Reading mutations in a minibinder for phenylalanine-4-hydroxylase

The target is phenylalanine-4-hydroxylase from Bacteroidota, the enzyme that converts phenylalanine to tyrosine. Its sequence, which may cover just one domain, is: MNTLLETASAQPLLRQEYARYTAADQQVWQLLFDRQMELLPGRAADTFLEGVRQVGFTRDAIPDFREVNPRLLELTGWELVVVPGIVDDAIFFGLLAERKFPATTWLRTLAQLDYLEEPDMFHDVFGHVPLLTNPGFAAFLQDLGAAAMQHSQQPGALEMFTRLYWFTAEFGLIQQPEGLRIYGAGLLSSHGEVKFSLGEQPTRLPFSLQGVLDTPFEKDKFQDLYFVLDSMQQLPESLTTLSGMIEVK

The site combines a loop near the target's N-terminus with a hydrophobic patch from further along the chain, and has charged residues at its edge.

The starting design is a 64-residue minibinder: MEELKRRLRELIEEARAGGNPFGYSFKKFAKLWSESYLAKDEEAAELFYEANEAMKKRFPDEKF

Folding the sequences together gives this model.
């Protein structure tokens, strides 16, 4: 039994203190969920919408990690782990390599509904967890974390993996037979950027690793440029290419 | 490492005494988490857990 090894791993334990969510917090979740689910059919990738159903997210309650994690573990071997906020890239990718997705537990207030400087649990959980139910995408994220950790001592390597993560898992688009769709969690969890990313103003380019590595990204505004996959298979292929580019000696 | 544990013990003591662990902010608490994670030390991890519990009791309206 491996439970003692998990608790004895010398990692600081944080928990989602579910009872600390107020009635106001539950109302904010309901509003956010309803707003996004009104927009996302026809705009989100099919795998995202299926994932929402598979983990059982509904408007009725903030997701309880004690219920989400058994489902994720059964589906793909992943689990949410609680972090206090944004963590260093090395910690982030190290967690991904272990099939652990770092999530905050705080939820934005009503005053913050349309603007946040840092990700909250709506972004971390609603935006990311549904795609973690898909085995291919979940494998890509683990492999991305492992590759980033393998090369972390090489100058500039962590930034390259961060750019790949940013333009895929956070802000990626994909071509489906029915049209262009969103799979990036930063888009999926943003009311305004869902519409903006599919509109006429931003540039959309075919996905390429070199394009990703050549493009700076913007943390504090809507992205000016998005990359579009033809197939989810481009993700593991790009990771293999990136790892080969970084190898030295 | 002993400095991290000392800071965590001081935070626990001050929070339990009803103080405000001097100018403490969410960013400083997140940094303590990261240091505890990277330390890979069972005592530091346990002290961080204890610190988190003390801070939650001291500031019940803050989101940690």
């Amino acid at each position: 039994m491996n439970t003692l090894l998990e608790t004895a791993s010398a990692q600081p334990l944080l928990r989602q203190e579910y009872a600390r969510y107020t009635a106001a917090d539950q109302q904010v979740w309901q509003l956010l969920f309803d707003r996004q689910m009104e927009l996302l059919p026809g705009r989100a990738a099919d795998t995202f919408l299926e994932g929402v159903r598979q983990v059982g997210f509904t408007r009725d309650a903030i997701p309880d990690f004690r219920e989400v994690n058994p489902r994720l573990l059964e589906l793909t071997g992943w689990e949410l782990v609680v972090v206090p906020g944004i963590v260093d890239d090395a910690i982030f990718f190290g967690l991904l390599a272990e099939r652990k997705f770092p999530a905050t537990t705080w939820l934005r207030t009503l005053a913050q509904l349309d603007y946040l400087e840092e990700p909250d649990m709506f972004h971390d959980v609603f935006g990311h967890v549904p795609l973690l139910t898909n085995p291919g995408f979940a494998a890509f994220l683990q492999d991305l974390g492992a590759a980033a950790m393998q090369h972390s001592q090489q100058p500039g390597a962590l930034e390259m993996f961060t750019r790949l993560y940013w333009f895929t898992a956070e802000f990626g688009l994909i071509q489906q037979p029915e049209g262009l769709r969103i799979y990036g969690a930063g888009l999926l969890s943003s009311h305004g950027e869902v519409k903006f990313s599919l509109g006429e103003q931003p540039t959309r380019l075919p996905f390429s690793l070199q394009g990703v590595l050549d493009t700076p990204f913007e943390k504090d505004k809507f992205q000016d440029l998005y990359f579009v996959l033809d197939s989810m298979q481009q993700l593991p292929e790009s990771l293999t290419t990136l790892s080969g580019m970084i190898e030295v000696k | 490492m002993e400095e991290l544990k000392r800071r965590l013990r001081e935070l626990i003591e001050e929070a339990r005494a009803g103080g405000n662990p001097f100018g403490y902010s969410f960013k400083k608490f997140a940094k303590l988490w990261s240091e505890s994670y990277l330390a890979k030390d069972e005592e530091a991890a346990e002290l961080f857990y204890e610190a988190n519990e003390a801070m939650k009791k001291r500031f019940p309206d803050e989101k940690f």

In the starting model, the binder's second helix lays F26, A30, W33, Y37 and L38 across the patch around target P84 and I91. Its third helix follows target loop residues A10 to E17, and its tail reaches target R20 and W106. All structures and binding effects here are computed, and would need experiments to confirm them. Mutations always refer to the binder, and each variant is made from, and compared with, the best design so far.

1. D41A/F59V/E62D ranks lower than the starting design and is set aside. All three positions lie in binder loops, where D41 only grazes target A10, E62 grazes target R20, and F59 has no stable partner on the target. The variant cannot be placed reliably, and such light original contacts do little to explain the loss.

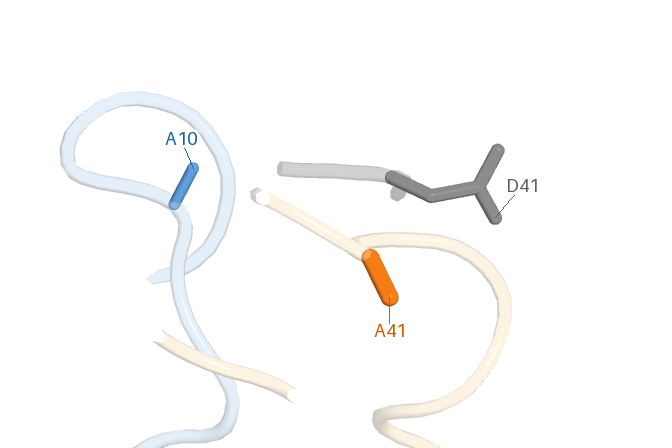
D41A is shown near target A10, with the old side chain in gray, the new one in orange and the target in blue. Here and below, any dashes link polar atoms that lie close in one sampled model; some don't hold up in repeat predictions, and the text doesn't count them.

2. S36V/Y49R is predicted to strengthen binding greatly, and both mutations are carried forward. In helix 2, the serine rests against target P12, whereas the valine meets target L13, a suitably hydrophobic partner. In helix 3, the arginine keeps the tyrosine's contact with L13, lies along target Q11 and hydrogen-bonds to its backbone. Either mutation could help secure the target loop, and their contributions cannot be separated.

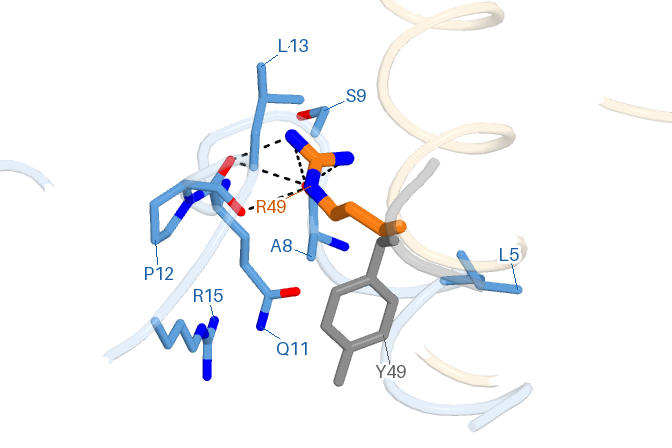
Y49R is shown beside target Q11, P12, L13 and R15.

3. With Y37F/R49E/E50F, the modelled interface deteriorates. Binder F37 still covers target I91 and L95 and adds Q11 and P12, while position 50 stays out of contact. Binder E49 touches target L13 but loses the hydrogen bond to Q11, as expected if that bond needs a donor. The binder also shifts, with its W33 and V36 trading target L13 for P12.

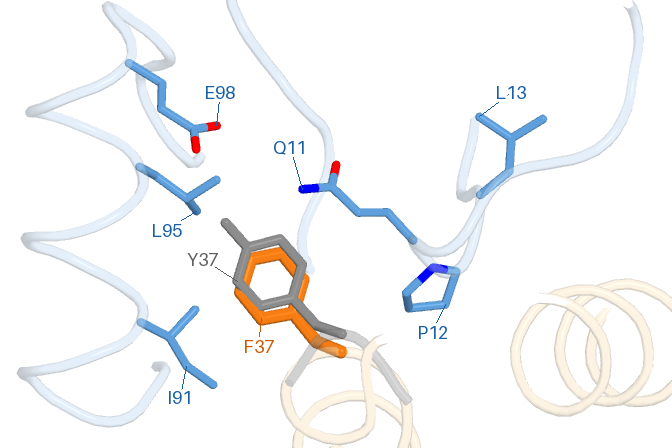
Y37F is shown among target Q11, P12, I91 and L95.

4. E42K/E53D/K56W ranks higher and becomes the best design so far. In helix 3, position 56 gives up a salt bridge with target E17 to lay a broad indole ring against both E17 and R20. Shortening binder E53 to aspartate removes a close approach between its negative charge and E17. These changes plausibly outweigh the lost contacts of binder position 42 with target S9 and of binder E62 with target R20, though no mutation is tested alone.

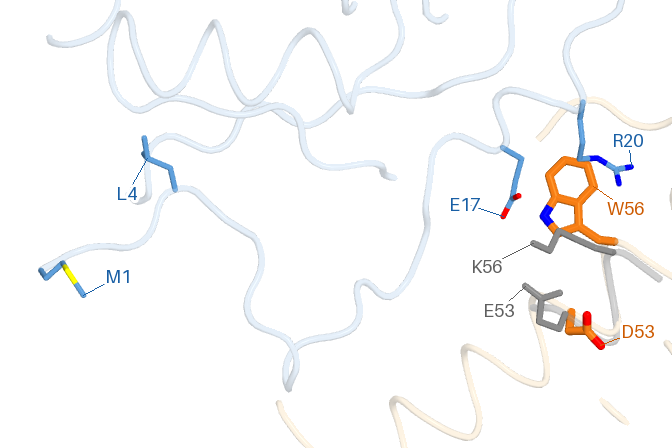
K56W and E53D are shown with target E17 and R20.

5. A17E/S34A/K42E is predicted to weaken binding sharply and is dropped. Binder positions 17 and 42 have no lasting target contact before or after, and position 34 only brushes target I91 either way. Binder R49 even gains a contact with target L13, so the contacts leave this result unexplained.

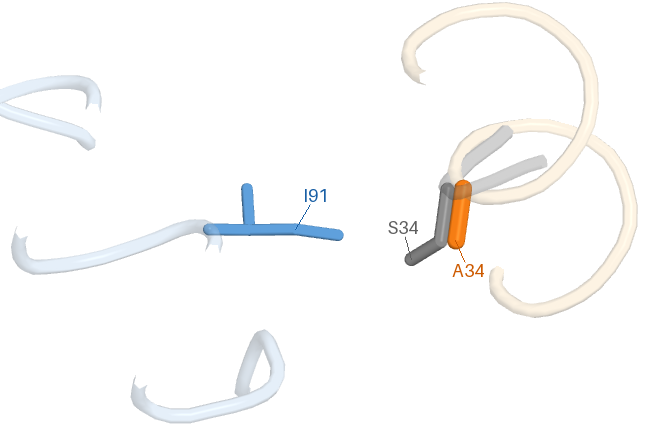
S34A is shown next to target I91.

6. V36K/L38P/F59L ranks far lower, and no dependable pose emerges. In the best design so far, binder V36 sits against target L13 and binder L38 against target I91, while F59 has no steady contact. Lysine brings charge to a hydrophobic contact, and proline lacks the backbone NH that a helix uses, so either could disrupt this end of helix 2.

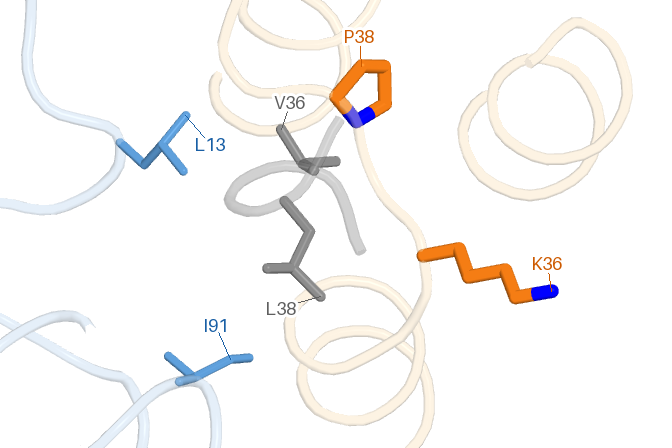
L38P and V36K are shown near target I91 and L13, with the variant laid onto the earlier design's pose.

7. The modelled interface deteriorates badly with A15L/R49Y/D53E. The restored tyrosine leans on target R15 and lacks the arginine's hydrogen bond to the target Q11 backbone. Binder F26 also loses target P84, and binder F29 loses target L14. Positions 15 and 53 have no steady target contact in either design, which makes R49Y the most visible suspect without clearing the others.

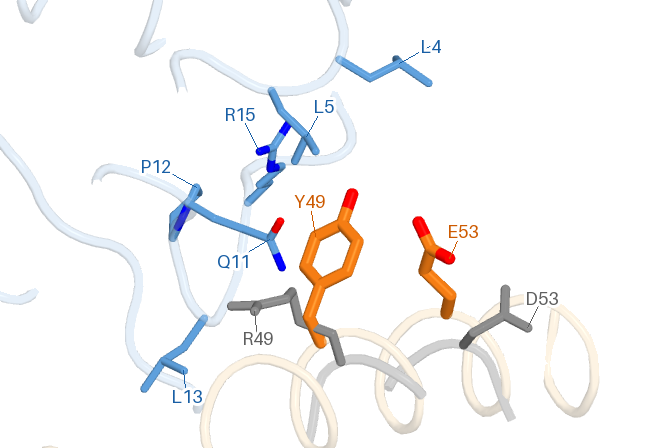
R49Y and D53E are shown with target Q11, P12, L13 and R15.

8. A17E/D41N ranks far lower. Neither position, in helix 1 and a loop respectively, holds a target contact before or after. Elsewhere, binder W56 loses target E17, while binder D53 gains a salt bridge with target R15 and binder R49 reaches target L13. A17E also appears in variant 5, hinting at an indirect cost, perhaps to the binder's fold, but it has company both times.

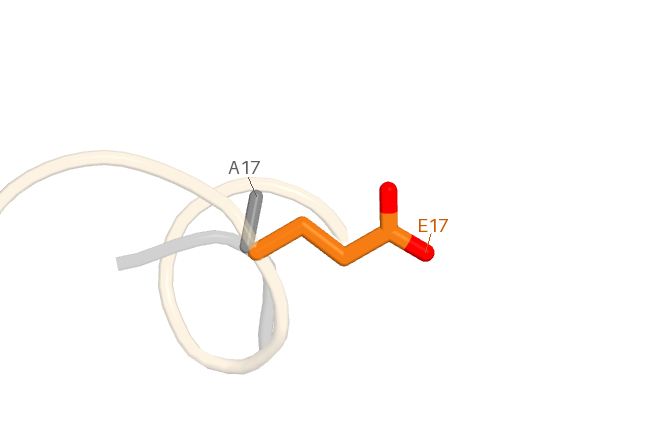
A17E is shown with the old binder laid onto the new pose and no target residue close enough to draw.

9. R16K/N20T leaves predicted binding about the same, so variant 4 remains the best design so far. Neither position, in helix 1 and the following loop, engages the target before or after. One swap keeps a positive charge and the other keeps a small polar side chain, which may be why they are tolerated.

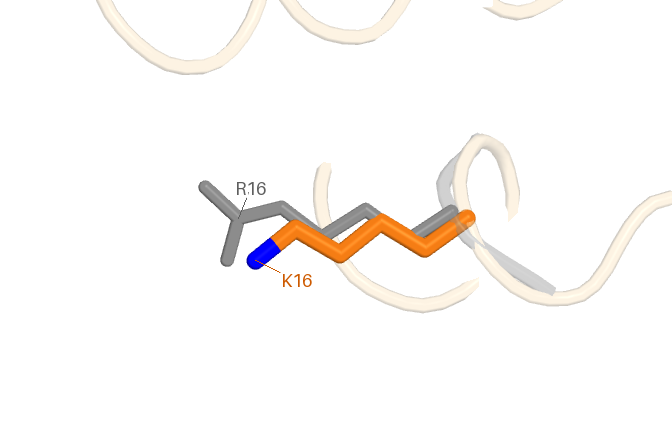
R16K is shown with no target residue within drawing distance.

10. A15L/S34A is predicted to weaken binding. Binder position 15 stays off the interface, position 34 still just skims target I91, and binder R49 picks up target L13. These contacts offer no clear cause. A bulkier leucine might disturb the binder's own packing, but that is conjecture.

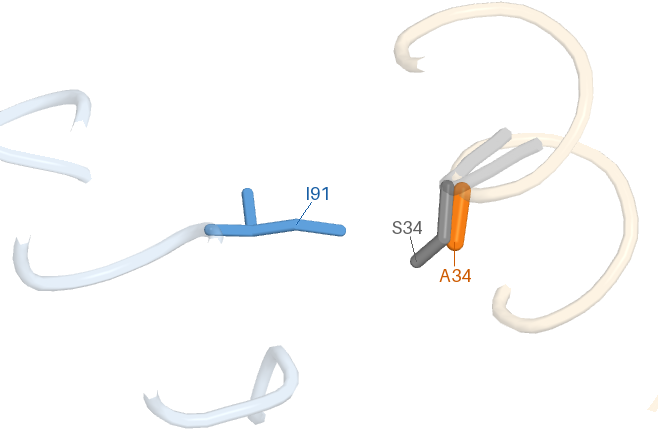
S34A is shown alongside target I91.

11. K42E/R49Y ranks much lower. Binder E42 only grazes target A8 to A10, and Y49 exchanges the bond to target Q11 for faint contact with L13 and R15. The pose moves: binder W33, V36 and F48 all leave target L13, the first two settling on P12. A new salt bridge between binder K27 and target E118 apparently cannot compensate.

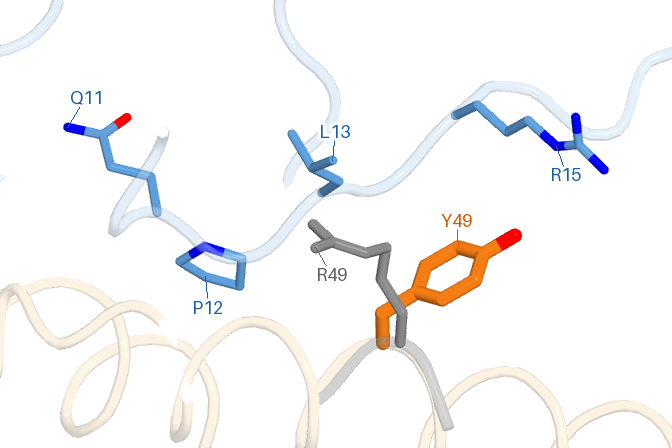
R49Y is shown against target Q11, P12, L13 and R15.

12. With R49T/W56K, predicted binding weakens greatly. Binder T49 hardly reaches target L13 and is probably too short to bond with Q11. Binder K56 recovers its salt bridge with target E17 but lacks the tryptophan's contact with R20. The binder again slides from target L13 toward P12, and its F29 loses target L14.

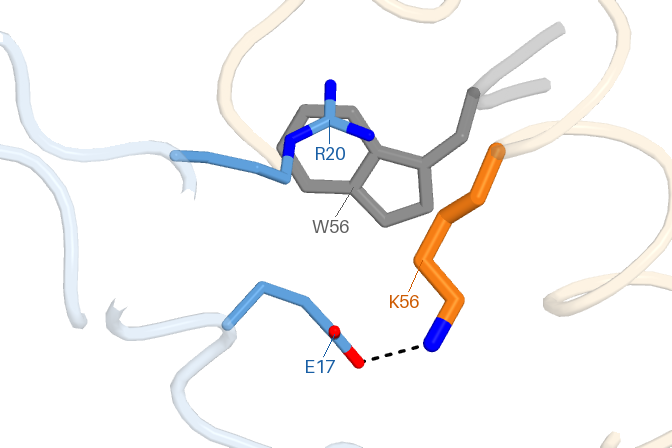
W56K is shown with target E17 and R20.

13. L38S/K63G/F64L makes the modelled interface deteriorate severely. The small, polar S38 keeps little of the leucine's contact with target I91. In the binder's tail, G63 loses both the salt bridge to target D25 and the contact with T109, while L64 loses a light touch on target T105 and W106. Thinning two separate parts of the interface probably accounts for the size of the drop.

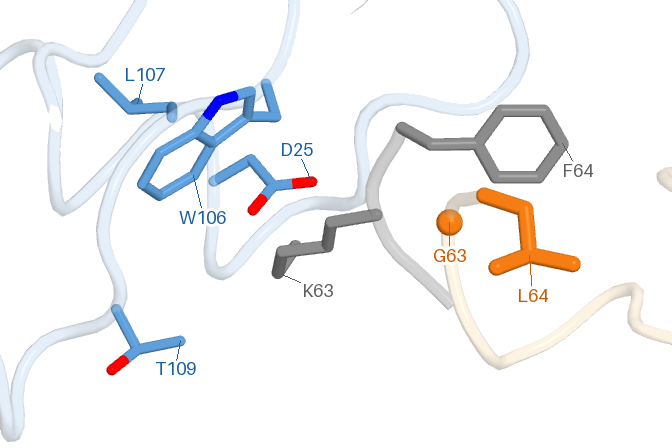
K63G and F64L are shown near target D25, W106, L107 and T109.

14. F29Y/F48L ranks far lower and yields no trustworthy pose. Beforehand, both binder phenylalanines lie against target L14, and F48 also covers L13. The swaps look conservative, but one adds a hydroxyl to a hydrophobic contact and the other removes an aromatic ring. The fit around these target leucines may leave little room for such changes.

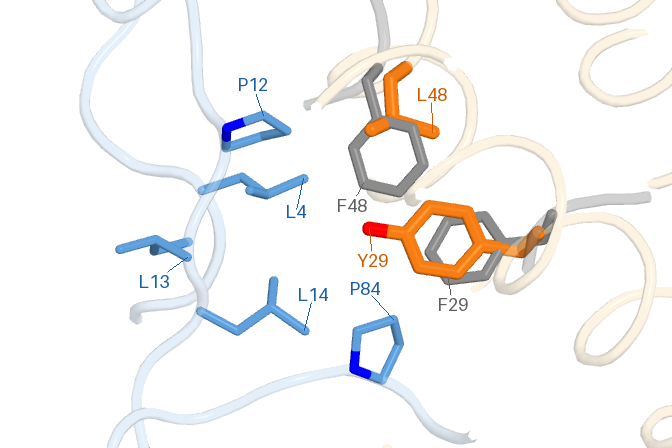
F48L and F29Y are shown around target P12, L13, L14 and P84.

15. F29M/R49H is predicted to weaken binding. The flexible M29 loses target L14 and only brushes P84. Binder H49 rests on target L13 without the bond to Q11. Histidine can donate a hydrogen bond, so arginine's reach may matter as well as its chemistry.

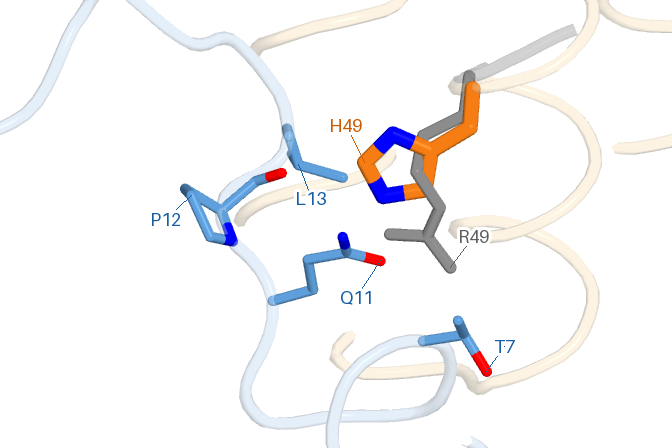
R49H is shown beside target T7, Q11, P12 and L13.

16. S34Y/N52D/K63M ranks far lower, with a placement too uncertain to read new contacts from. Methionine cannot keep binder K63's salt bridge to target D25. Tyrosine adds bulk where binder S34 skims target I91, and aspartate adds charge where binder N52 skims target L13 and L14. Any of the three could contribute.

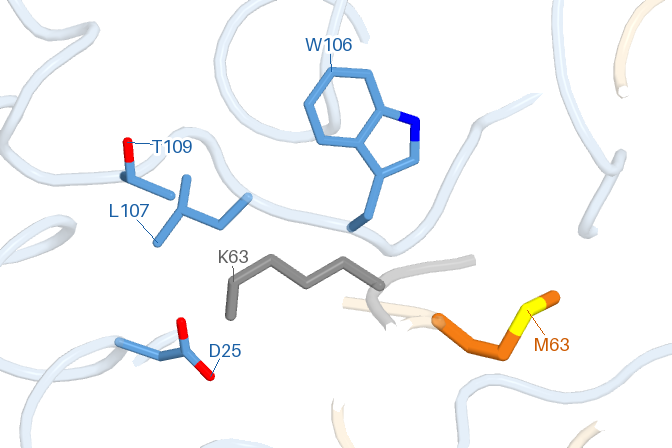
K63M is shown near target D25, W106, L107 and T109, with the variant laid onto the earlier design's pose.

17. With F26H/F29Y/Y37F, the modelled interface deteriorates sharply. Binder position 26 moves from target P84 to W106, position 29 from L14 to P84, and position 37 keeps I91 but exchanges L95 for Q11 and P12. The binder shifts from target L13 to P12, where its W33 gains a hydrogen bond to the backbone. Keeping a ring at each position seems insufficient to preserve the fit of helix 2.

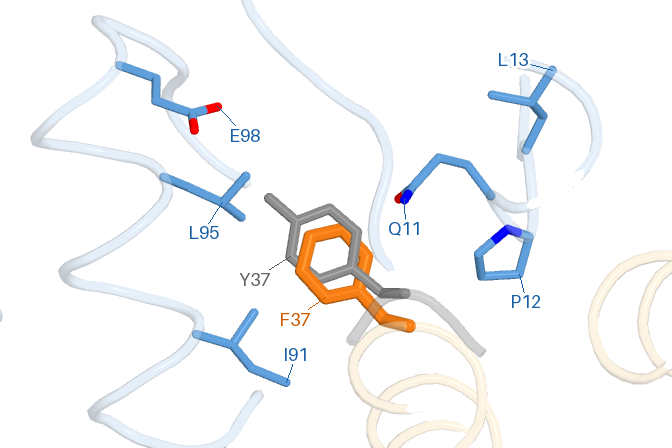
Y37F is shown with target Q11, P12, L13, I91, L95 and E98.

18. W56R/K63R ranks lower. Binder R56 forms a salt bridge with target E17 but brings its positive charge close to target R20. Binder R63 keeps the bridge to target D25 and swaps the T109 contact for a hydrogen bond to the L107 backbone, while binder F29 loses target L14. Repulsion and lost ring packing at position 56 are plausible causes, though K63R is not cleared.

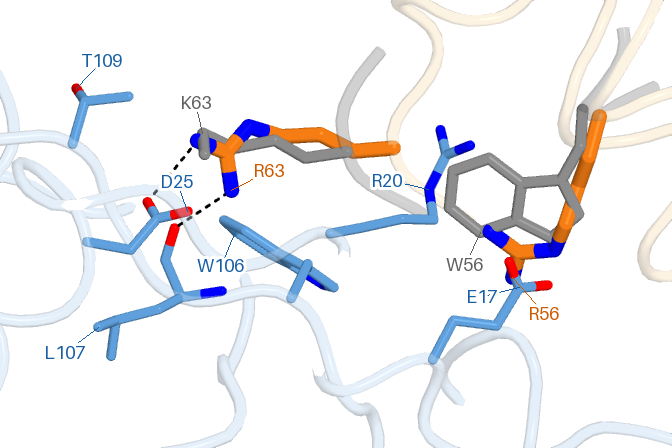
K63R and W56R are shown with target E17, R20, D25, L107 and T109.

The best design overall is variant 4, which carries S36V/E42K/Y49R/E53D/K56W, ranks far above the start and has a confidently predicted interface: MEELKRRLRELIEEARAGGNPFGYSFKKFAKLWSEVYLAKDKEAAELFREANDAMWKRFPDEKF

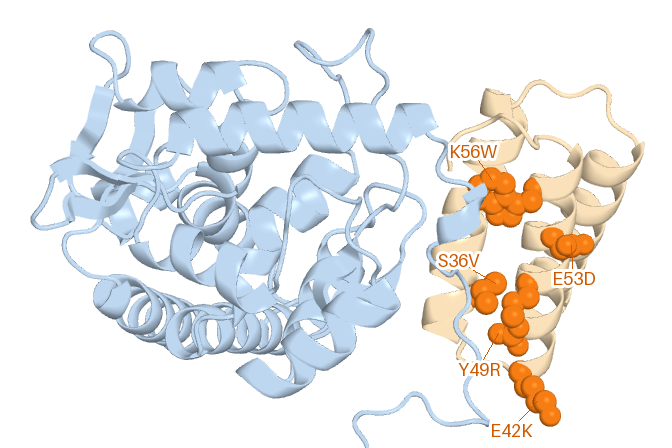
The whole final complex is shown with the target in pale blue, the binder in pale orange and the side chains that differ from the start as orange spheres.

For this target, the predictions favor a hydrophobic center with specific contacts on either side. Binder W33 spans the target's loop and patch, touching L13, L14, V83, P84, V87 and I91. Around it, binder F29, V36 and F48 cover the two loop leucines, F26 and A30 meet target P84, and Y37 and L38 meet target I91, with Y37 also reaching L95.

Beyond that center, they favor a long hydrogen-bond donor, arginine, at binder position 49 for the target Q11 backbone. At 56 they favor a broad, neutral tryptophan against the oppositely charged target E17 and R20, and at 63 a lysine paired with target D25. Since all mutations come in groups, these preferences are inferences.

The predictions argue against putting charge, proline or smaller side chains into the hydrophobic contacts, replacing binder R49, or placing a positive residue at 56. Every variant that slides the binder from target L13 toward P12 ranks lower, even when it gains a hydrogen bond or salt bridge. Positions outside the interface, such as binder A15 and A17, also call for care, because variants that change them rank lower without a clear cause at the contact surface.